Student: What is the target, and where is its site?

Tutor: It is a FeoA family protein from Eggerthellaceae. The site spans several strands and the neighbouring helices and loops.

Student: The target's sequence is: MSNAMVMEGVRSQACAGPSCQPMPLTFLKSGDTAQVTRVRGKGEVHHHLENLGFVAGASVSVVSEQAGNFIVAIKGAQVALDRSVASKIIVA

The starting design, a 66-residue minibinder, is: SKIRKIILGDKISKEKKEEIIRLFKEKFPEAEVTVNFGGKNVIVQDENGKFKAYSPEEFLEILKNL

Predicted complex (target, then binder):
Amino acid sequence: MSNAMVMEGVRSQACAGPSCQPMPLTFLKSGDTAQVTRVRGKGEVHHHLENLGFVAGASVSVVSEQAGNFIVAIKGAQVALDRSVASKIIVA
Amino acid sequence: SKIRKIILGDKISKEKKEEIIRLFKEKFPEAEVTVNFGGKNVIVQDENGKFKAYSPEEFLEILKNL
Repeated sequence: MSNAMVMEGVRSQACAGPSCQPMPLTFLKSGDTAQVTRVRGKGEVHHHLENLGFVAGASVSVVSEQAGNFIVAIKGAQVALDRSVASKIIVA
Repeated sequence: SKIRKIILGDKISKEKKEEIIRLFKEKFPEAEVTVNFGGKNVIVQDENGKFKAYSPEEFLEILKNL
């Protein structure tokens, strides 16, 4: 028996959406919406992301990916994040 | 054709961002300008909602030739 069954069975009770498990923002596709669970890292990058609205419970949508940038909608504004920065934003 | 907005990467130098903003607003006074985080490109959204990326130097050349 593989461990794959444990992940899907347990998670389905808590979620109705396409993704229930926390994952980096970079795993979302254009058009997807998720909620921020946390922002990884420390220091000025972390603070700046929180100031932009990337805080626990915030809704985020991926608008597009262009030249290694993720264009995301957060708090009614569009922000472009490079892939390394976007990967620090954990969503569910 | 028409540009709806641009997004300036925050890794673009302050001087170059200011120059881009001045020239862009001169040509497209109603278009939106924002600064984003972590990138060094200019992201341009056309009126159809499609995005294209340019280097700051490429975009400045485009603006100067309008």

How are edits judged?

Tutor: Structures and effects on binding are all computed, not measured. Each step is compared with the template, the best design so far.

Student: The first step changes the binder's phenylalanine 51 to leucine. What happens?

Tutor: The starting design has no reliable placement on the target, so Phe51's contacts are unknown. Predicted affinity decreases. The variant cannot be placed either, leaving no structural explanation.

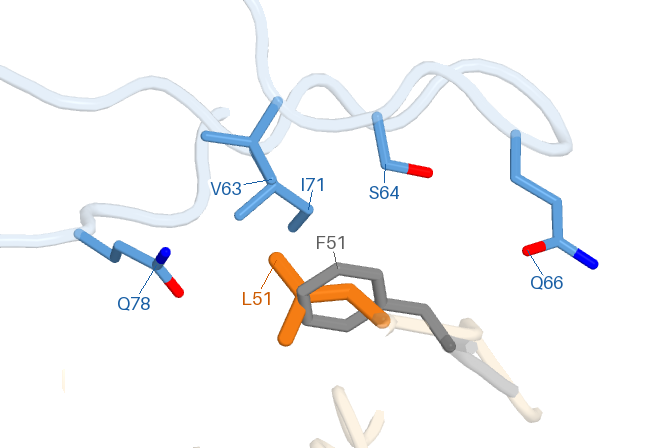
Phenylalanine 51 to leucine, with the old side chain gray, the new one orange, and target residues including Ser64, Gln66 and Ile71 blue. Dashes in these pictures mark polar contacts in a single prediction; some don't hold up in repeat predictions, and the text doesn't count them.

Student: What about asparagine 36 to leucine, on the binder's second strand?

Tutor: Asn36's contacts are likewise unknown. Predicted affinity increases, and this becomes the template. The binder now has a well-defined pose, with Leu36 against the target's Asn69, Ala80 and Leu81. A nonpolar side chain probably suits this partly hydrophobic patch better than an amide.

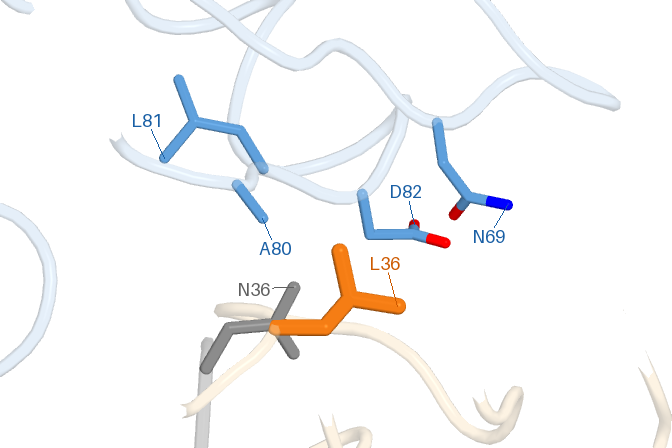
Asparagine 36 to leucine, superimposed near target Asn69, Ala80, Leu81 and Asp82.

Student: And phenylalanine 51 to leucine on this template?

Tutor: Here Phe51, on the fourth strand, rests against the target's Ser64, Gln66 and Ile71. Predicted affinity is lower, and the pose becomes uncertain. Leucine may cover that surface less well than a flat ring.

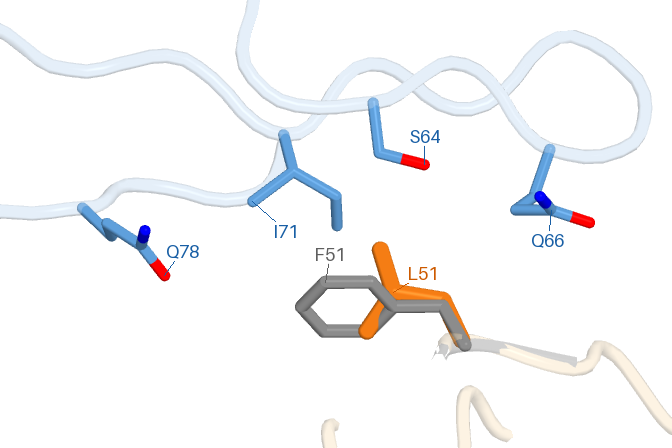
Phenylalanine 51 to leucine, superimposed near target Ser64, Gln66 and Ile71.

Student: What does glycine 38 to histidine do?

Tutor: Gly38, in a loop, just grazes the target's Asp82, Ser84 and Val85. The edit decreases predicted affinity and leaves no dependable pose. There may be little room for a side chain.

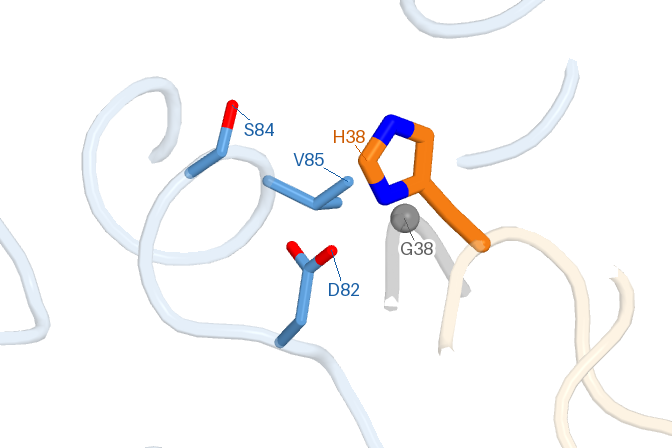
Glycine 38 to histidine, near target Asp82, Ser84 and Val85.

Student: Suppose phenylalanine 37 to valine comes with glycine 38 to arginine?

Tutor: Phe37, on the second strand beside that glycine, lies against the target's His48, Leu52, Val79 and Leu81, and forms backbone hydrogen bonds with Ala80 and Asp82. Predicted affinity is far lower, with no clear pose. Lost packing or a crowded loop could be responsible; this step cannot separate them.

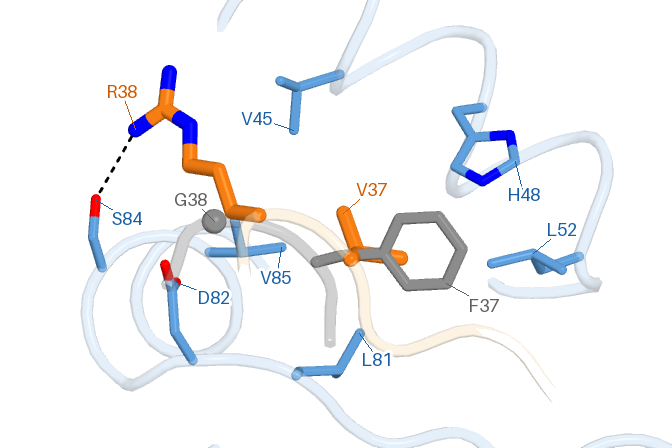
Phenylalanine 37 to valine and glycine 38 to arginine, near target His48, Leu52, Leu81 and Asp82.

Student: And phenylalanine 37 to asparagine, alone?

Tutor: This removes the same ring from its largely hydrophobic surroundings. Predicted affinity decreases sharply, and the binder's placement is unresolved. A small polar amide probably cannot replace that packing.

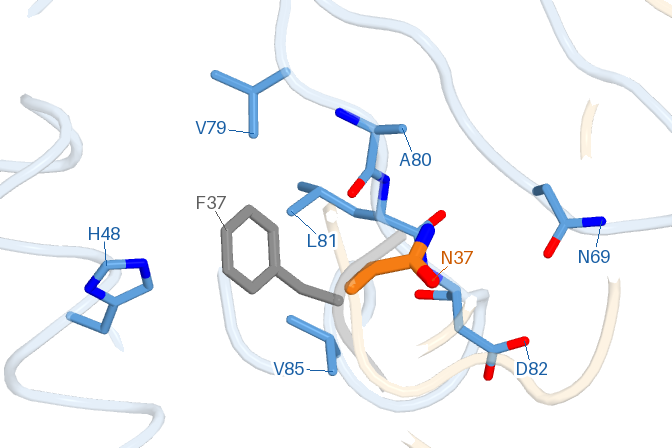
Phenylalanine 37 to asparagine, superimposed near target His48, Val79 and Leu81.

Student: How about glycine 38 to lysine?

Tutor: Gly38 still brushes the target's Asp82, Ser84 and Val85. Predicted affinity is much lower, with no trustworthy pose. Although lysine could in principle pair with Asp82, glycine's small size or backbone freedom seems to matter more.

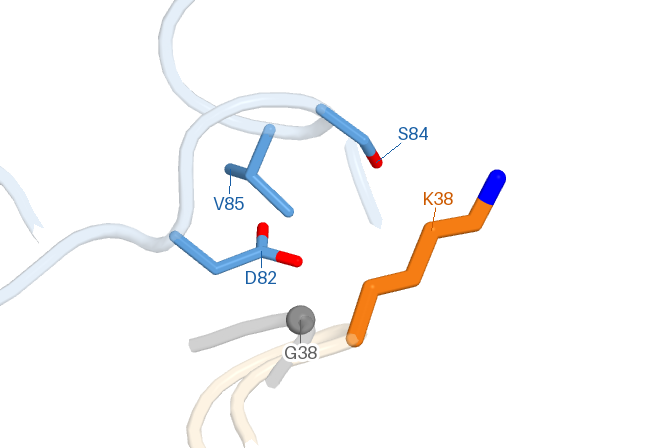
Glycine 38 to lysine, near target Asp82, Ser84 and Val85.

Student: What follows from phenylalanine 51 to valine?

Tutor: The ring that meets the target's Ser64, Gln66 and Ile71 is replaced. There is a large decrease in predicted affinity, and the pose is uncertain. Valine is probably too short to span that surface.

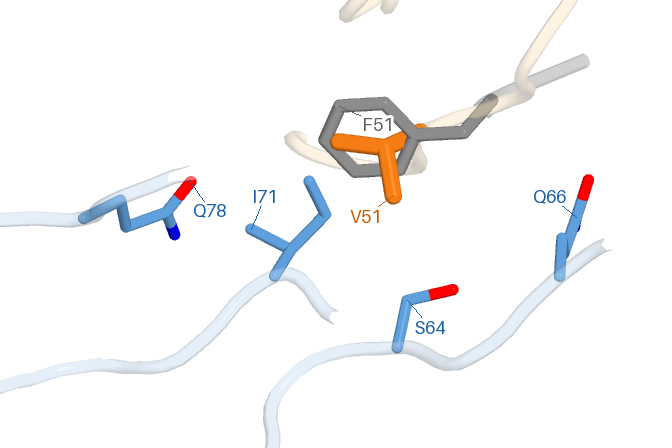
Phenylalanine 51 to valine, near target Ser64, Gln66 and Ile71.

Student: And phenylalanine 37 to isoleucine?

Tutor: Phe37 touches the target's His48, Leu52, Val79 and Leu81. Predicted affinity is higher, so Ile37 joins Leu36 in the template. It keeps His48, Leu81 and the backbone bonds to Ala80 and Asp82, while trading Leu52 and Val79 for Val85. Isoleucine is hydrophobic and favors strands, so it may fit here while steadying the backbone pairing.

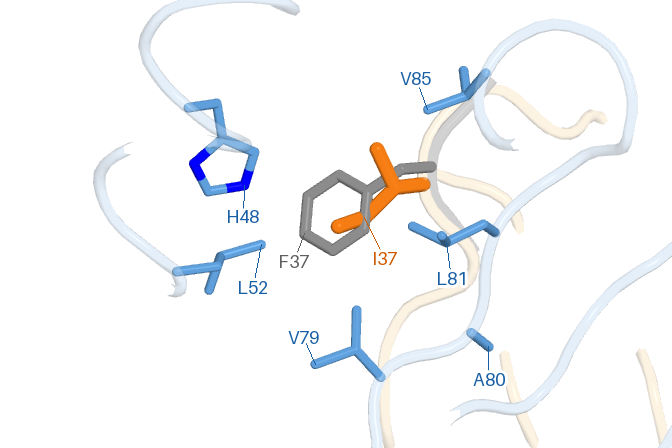
Phenylalanine 37 to isoleucine, near target His48, Leu52, Leu81 and Val85.

Student: What about lysine 2 to asparagine together with lysine 52 to arginine?

Tutor: Neither Lys2, in a loop, nor Lys52, on the fourth strand, has lasting contact with the target. Predicted affinity increases, and both edits carry forward. The new residues make no consistent contact either, so the gain is unexplained and cannot be assigned to one edit.

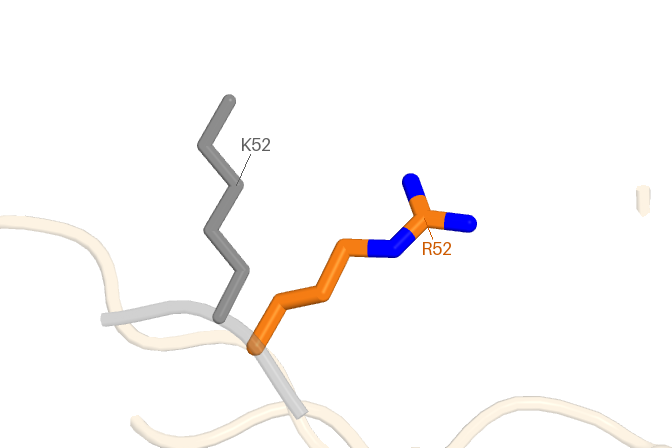
Lysine 52 to arginine, with no target residue close enough to draw.

Student: How does phenylalanine 51 to histidine fare?

Tutor: Phe51 still lies across the target's Ser64, Gln66 and Ile71. Predicted affinity is far lower. His51 touches Gln66 and hydrogen-bonds to it, but loses Ser64 and Ile71. The new bond apparently does not make up for the larger, nonpolar ring's packing.

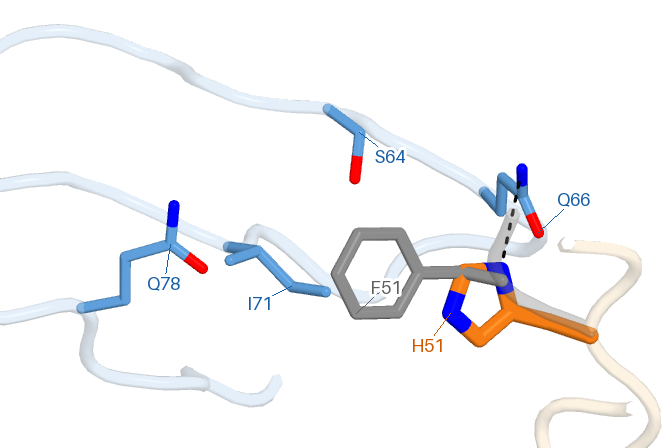
Phenylalanine 51 to histidine, near target Ser64, Gln66 and Ile71.

Student: And isoleucine 37 to leucine with phenylalanine 51 to tyrosine?

Tutor: Ile37 meets the target's His48, Leu81 and Val85, while Phe51 meets Ser64, Gln66 and Ile71. Predicted affinity decreases greatly. Leu37 keeps the backbone bonds but loses Val85, and Tyr51 loses Gln66. Altered branching, the added hydroxyl or both may spoil the fit.

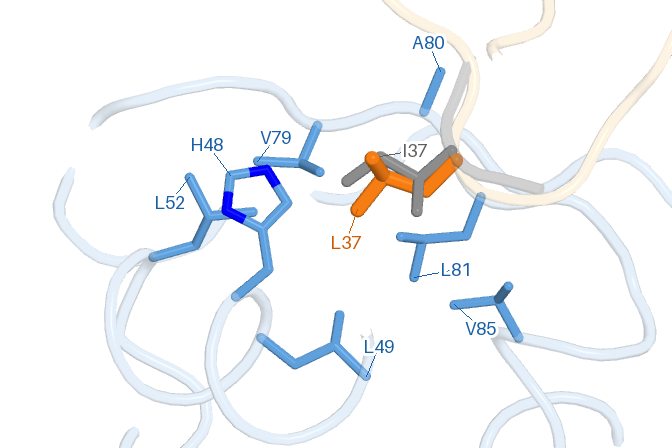
Isoleucine 37 to leucine, near target His48, Leu81 and Val85.

Student: What does threonine 34 to serine do?

Tutor: Thr34, on the second strand, has no regular partner on the target. Predicted affinity is higher, and the template takes the edit. Ser34 has no such partner either, so contacts do not explain why losing a methyl group helps.

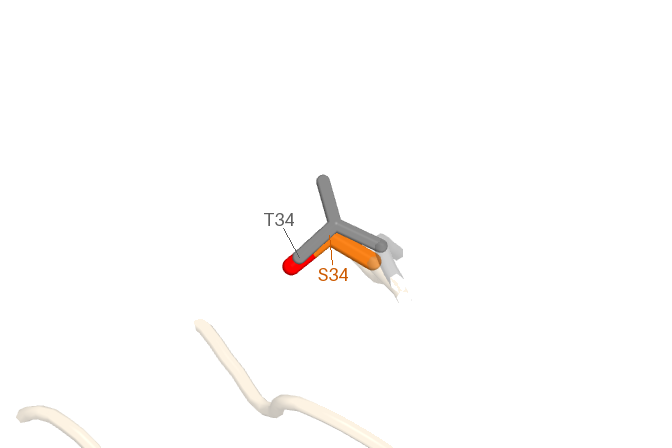
Threonine 34 to serine, with no target residue close enough to draw.

Student: And isoleucine 43 to valine?

Tutor: Ile43, on the third strand, leans on the target's Asn69. Predicted affinity decreases. Val43 still reaches Asn69, so the cause is unclear, though the smaller side chain may pack less snugly.

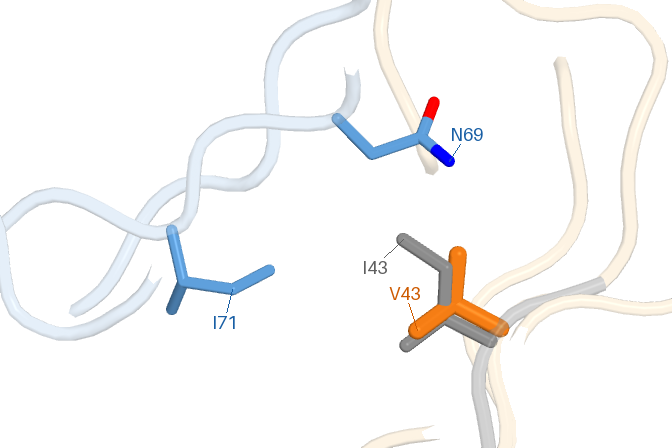
Isoleucine 43 to valine, near target Asn69 and Ile71.

Student: What about phenylalanine 51 to leucine on the current template?

Tutor: Phe51's target partners remain Ser64, Gln66 and Ile71. Predicted affinity is much lower. Leu51 touches Gln66 and makes a backbone hydrogen bond to it, but loses the other partners. As with histidine, reduced coverage is the likely cost.

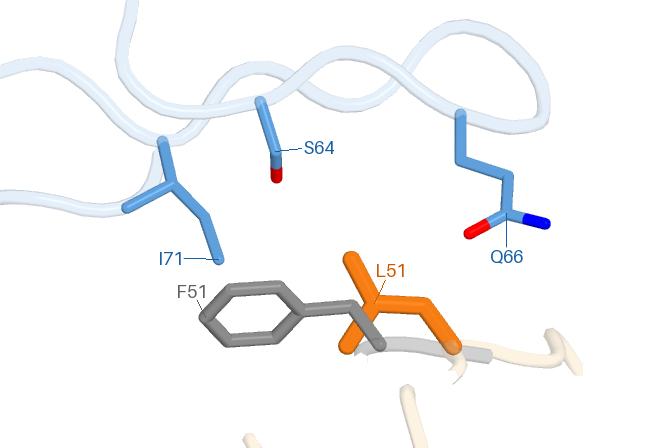
Phenylalanine 51 to leucine, near target Ser64, Gln66 and Ile71.

Student: How about isoleucine 3 to tyrosine?

Tutor: Ile3 sits in a loop without persistent target contact. Predicted affinity increases, and the edit is kept. Tyr3 also lacks such contact, so the interface offers no explanation.

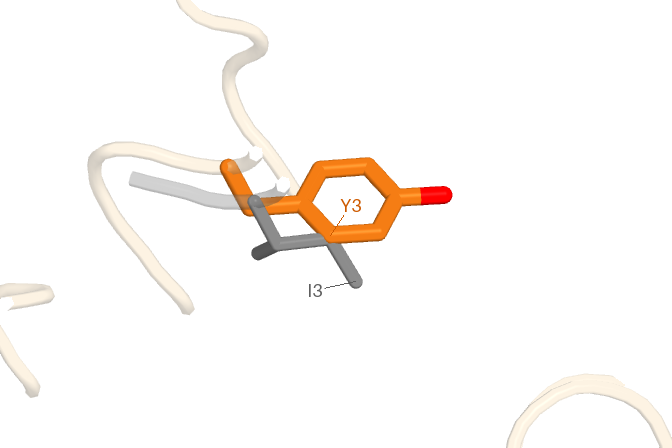
Isoleucine 3 to tyrosine, with no target residue close enough to draw.

Student: And glycine 39 to leucine?

Tutor: Gly39, in the loop after the second strand, only skims the target's Asp82. Predicted affinity decreases steeply, and the binder cannot be placed reliably. A bulky side chain may crowd the target or distort the turn.

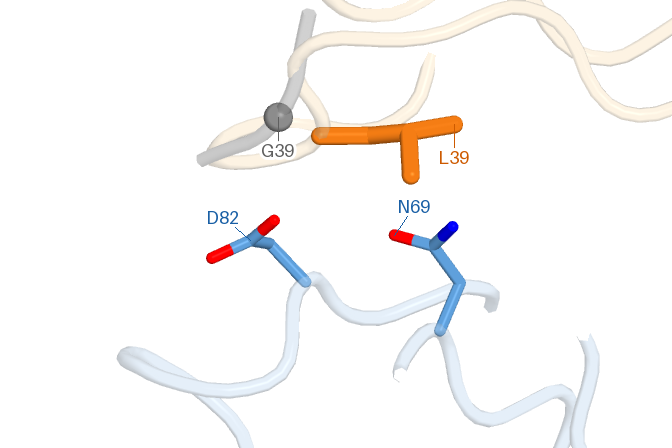
Glycine 39 to leucine, superimposed near target Asn69 and Asp82.

Student: Which design is best overall?

Tutor: The template carrying Asn2, Tyr3, Ser34, Leu36, Ile37 and Arg52. Its predicted affinity is far higher than the starting design's, and its interface is modelled with confidence.

Its sequence is: SNYRKIILGDKISKEKKEEIIRLFKEKFPEAEVSVLIGGKNVIVQDENGKFRAYSPEEFLEILKNL

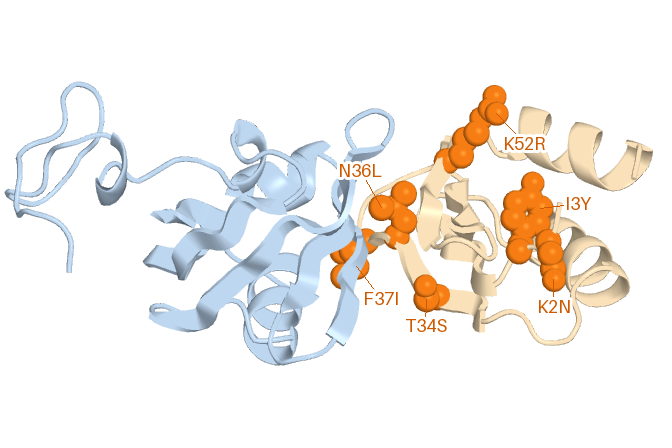
The final complex, with the target pale blue, the binder pale orange, and side chains that differ from the start as orange spheres.

Student: So what does this target want from a binder?

Tutor: The predictions favor a strand that pairs with the backbone of the target's Ala80 and Asp82 and carries hydrophobic side chains: leucine at binder position 36 against Asn69, Ala80 and Leu81, and isoleucine at 37 against His48, Leu81 and Val85. They also favor phenylalanine at 51, across the target's Ser64, Gln66 and Ile71. Around these, binder Ile43 rests on target Asn69, binder Asn41 hydrogen-bonds to it, and binder Ile7 meets target Ile71 and Ala80, though no step tests Asn41 or Ile7.

The predictions disfavor asparagine at 36 or 37, valine at 43, and leucine, valine or histidine at 51. They also argue against bulky side chains at 38 and 39, where glycine does best among the residues tried.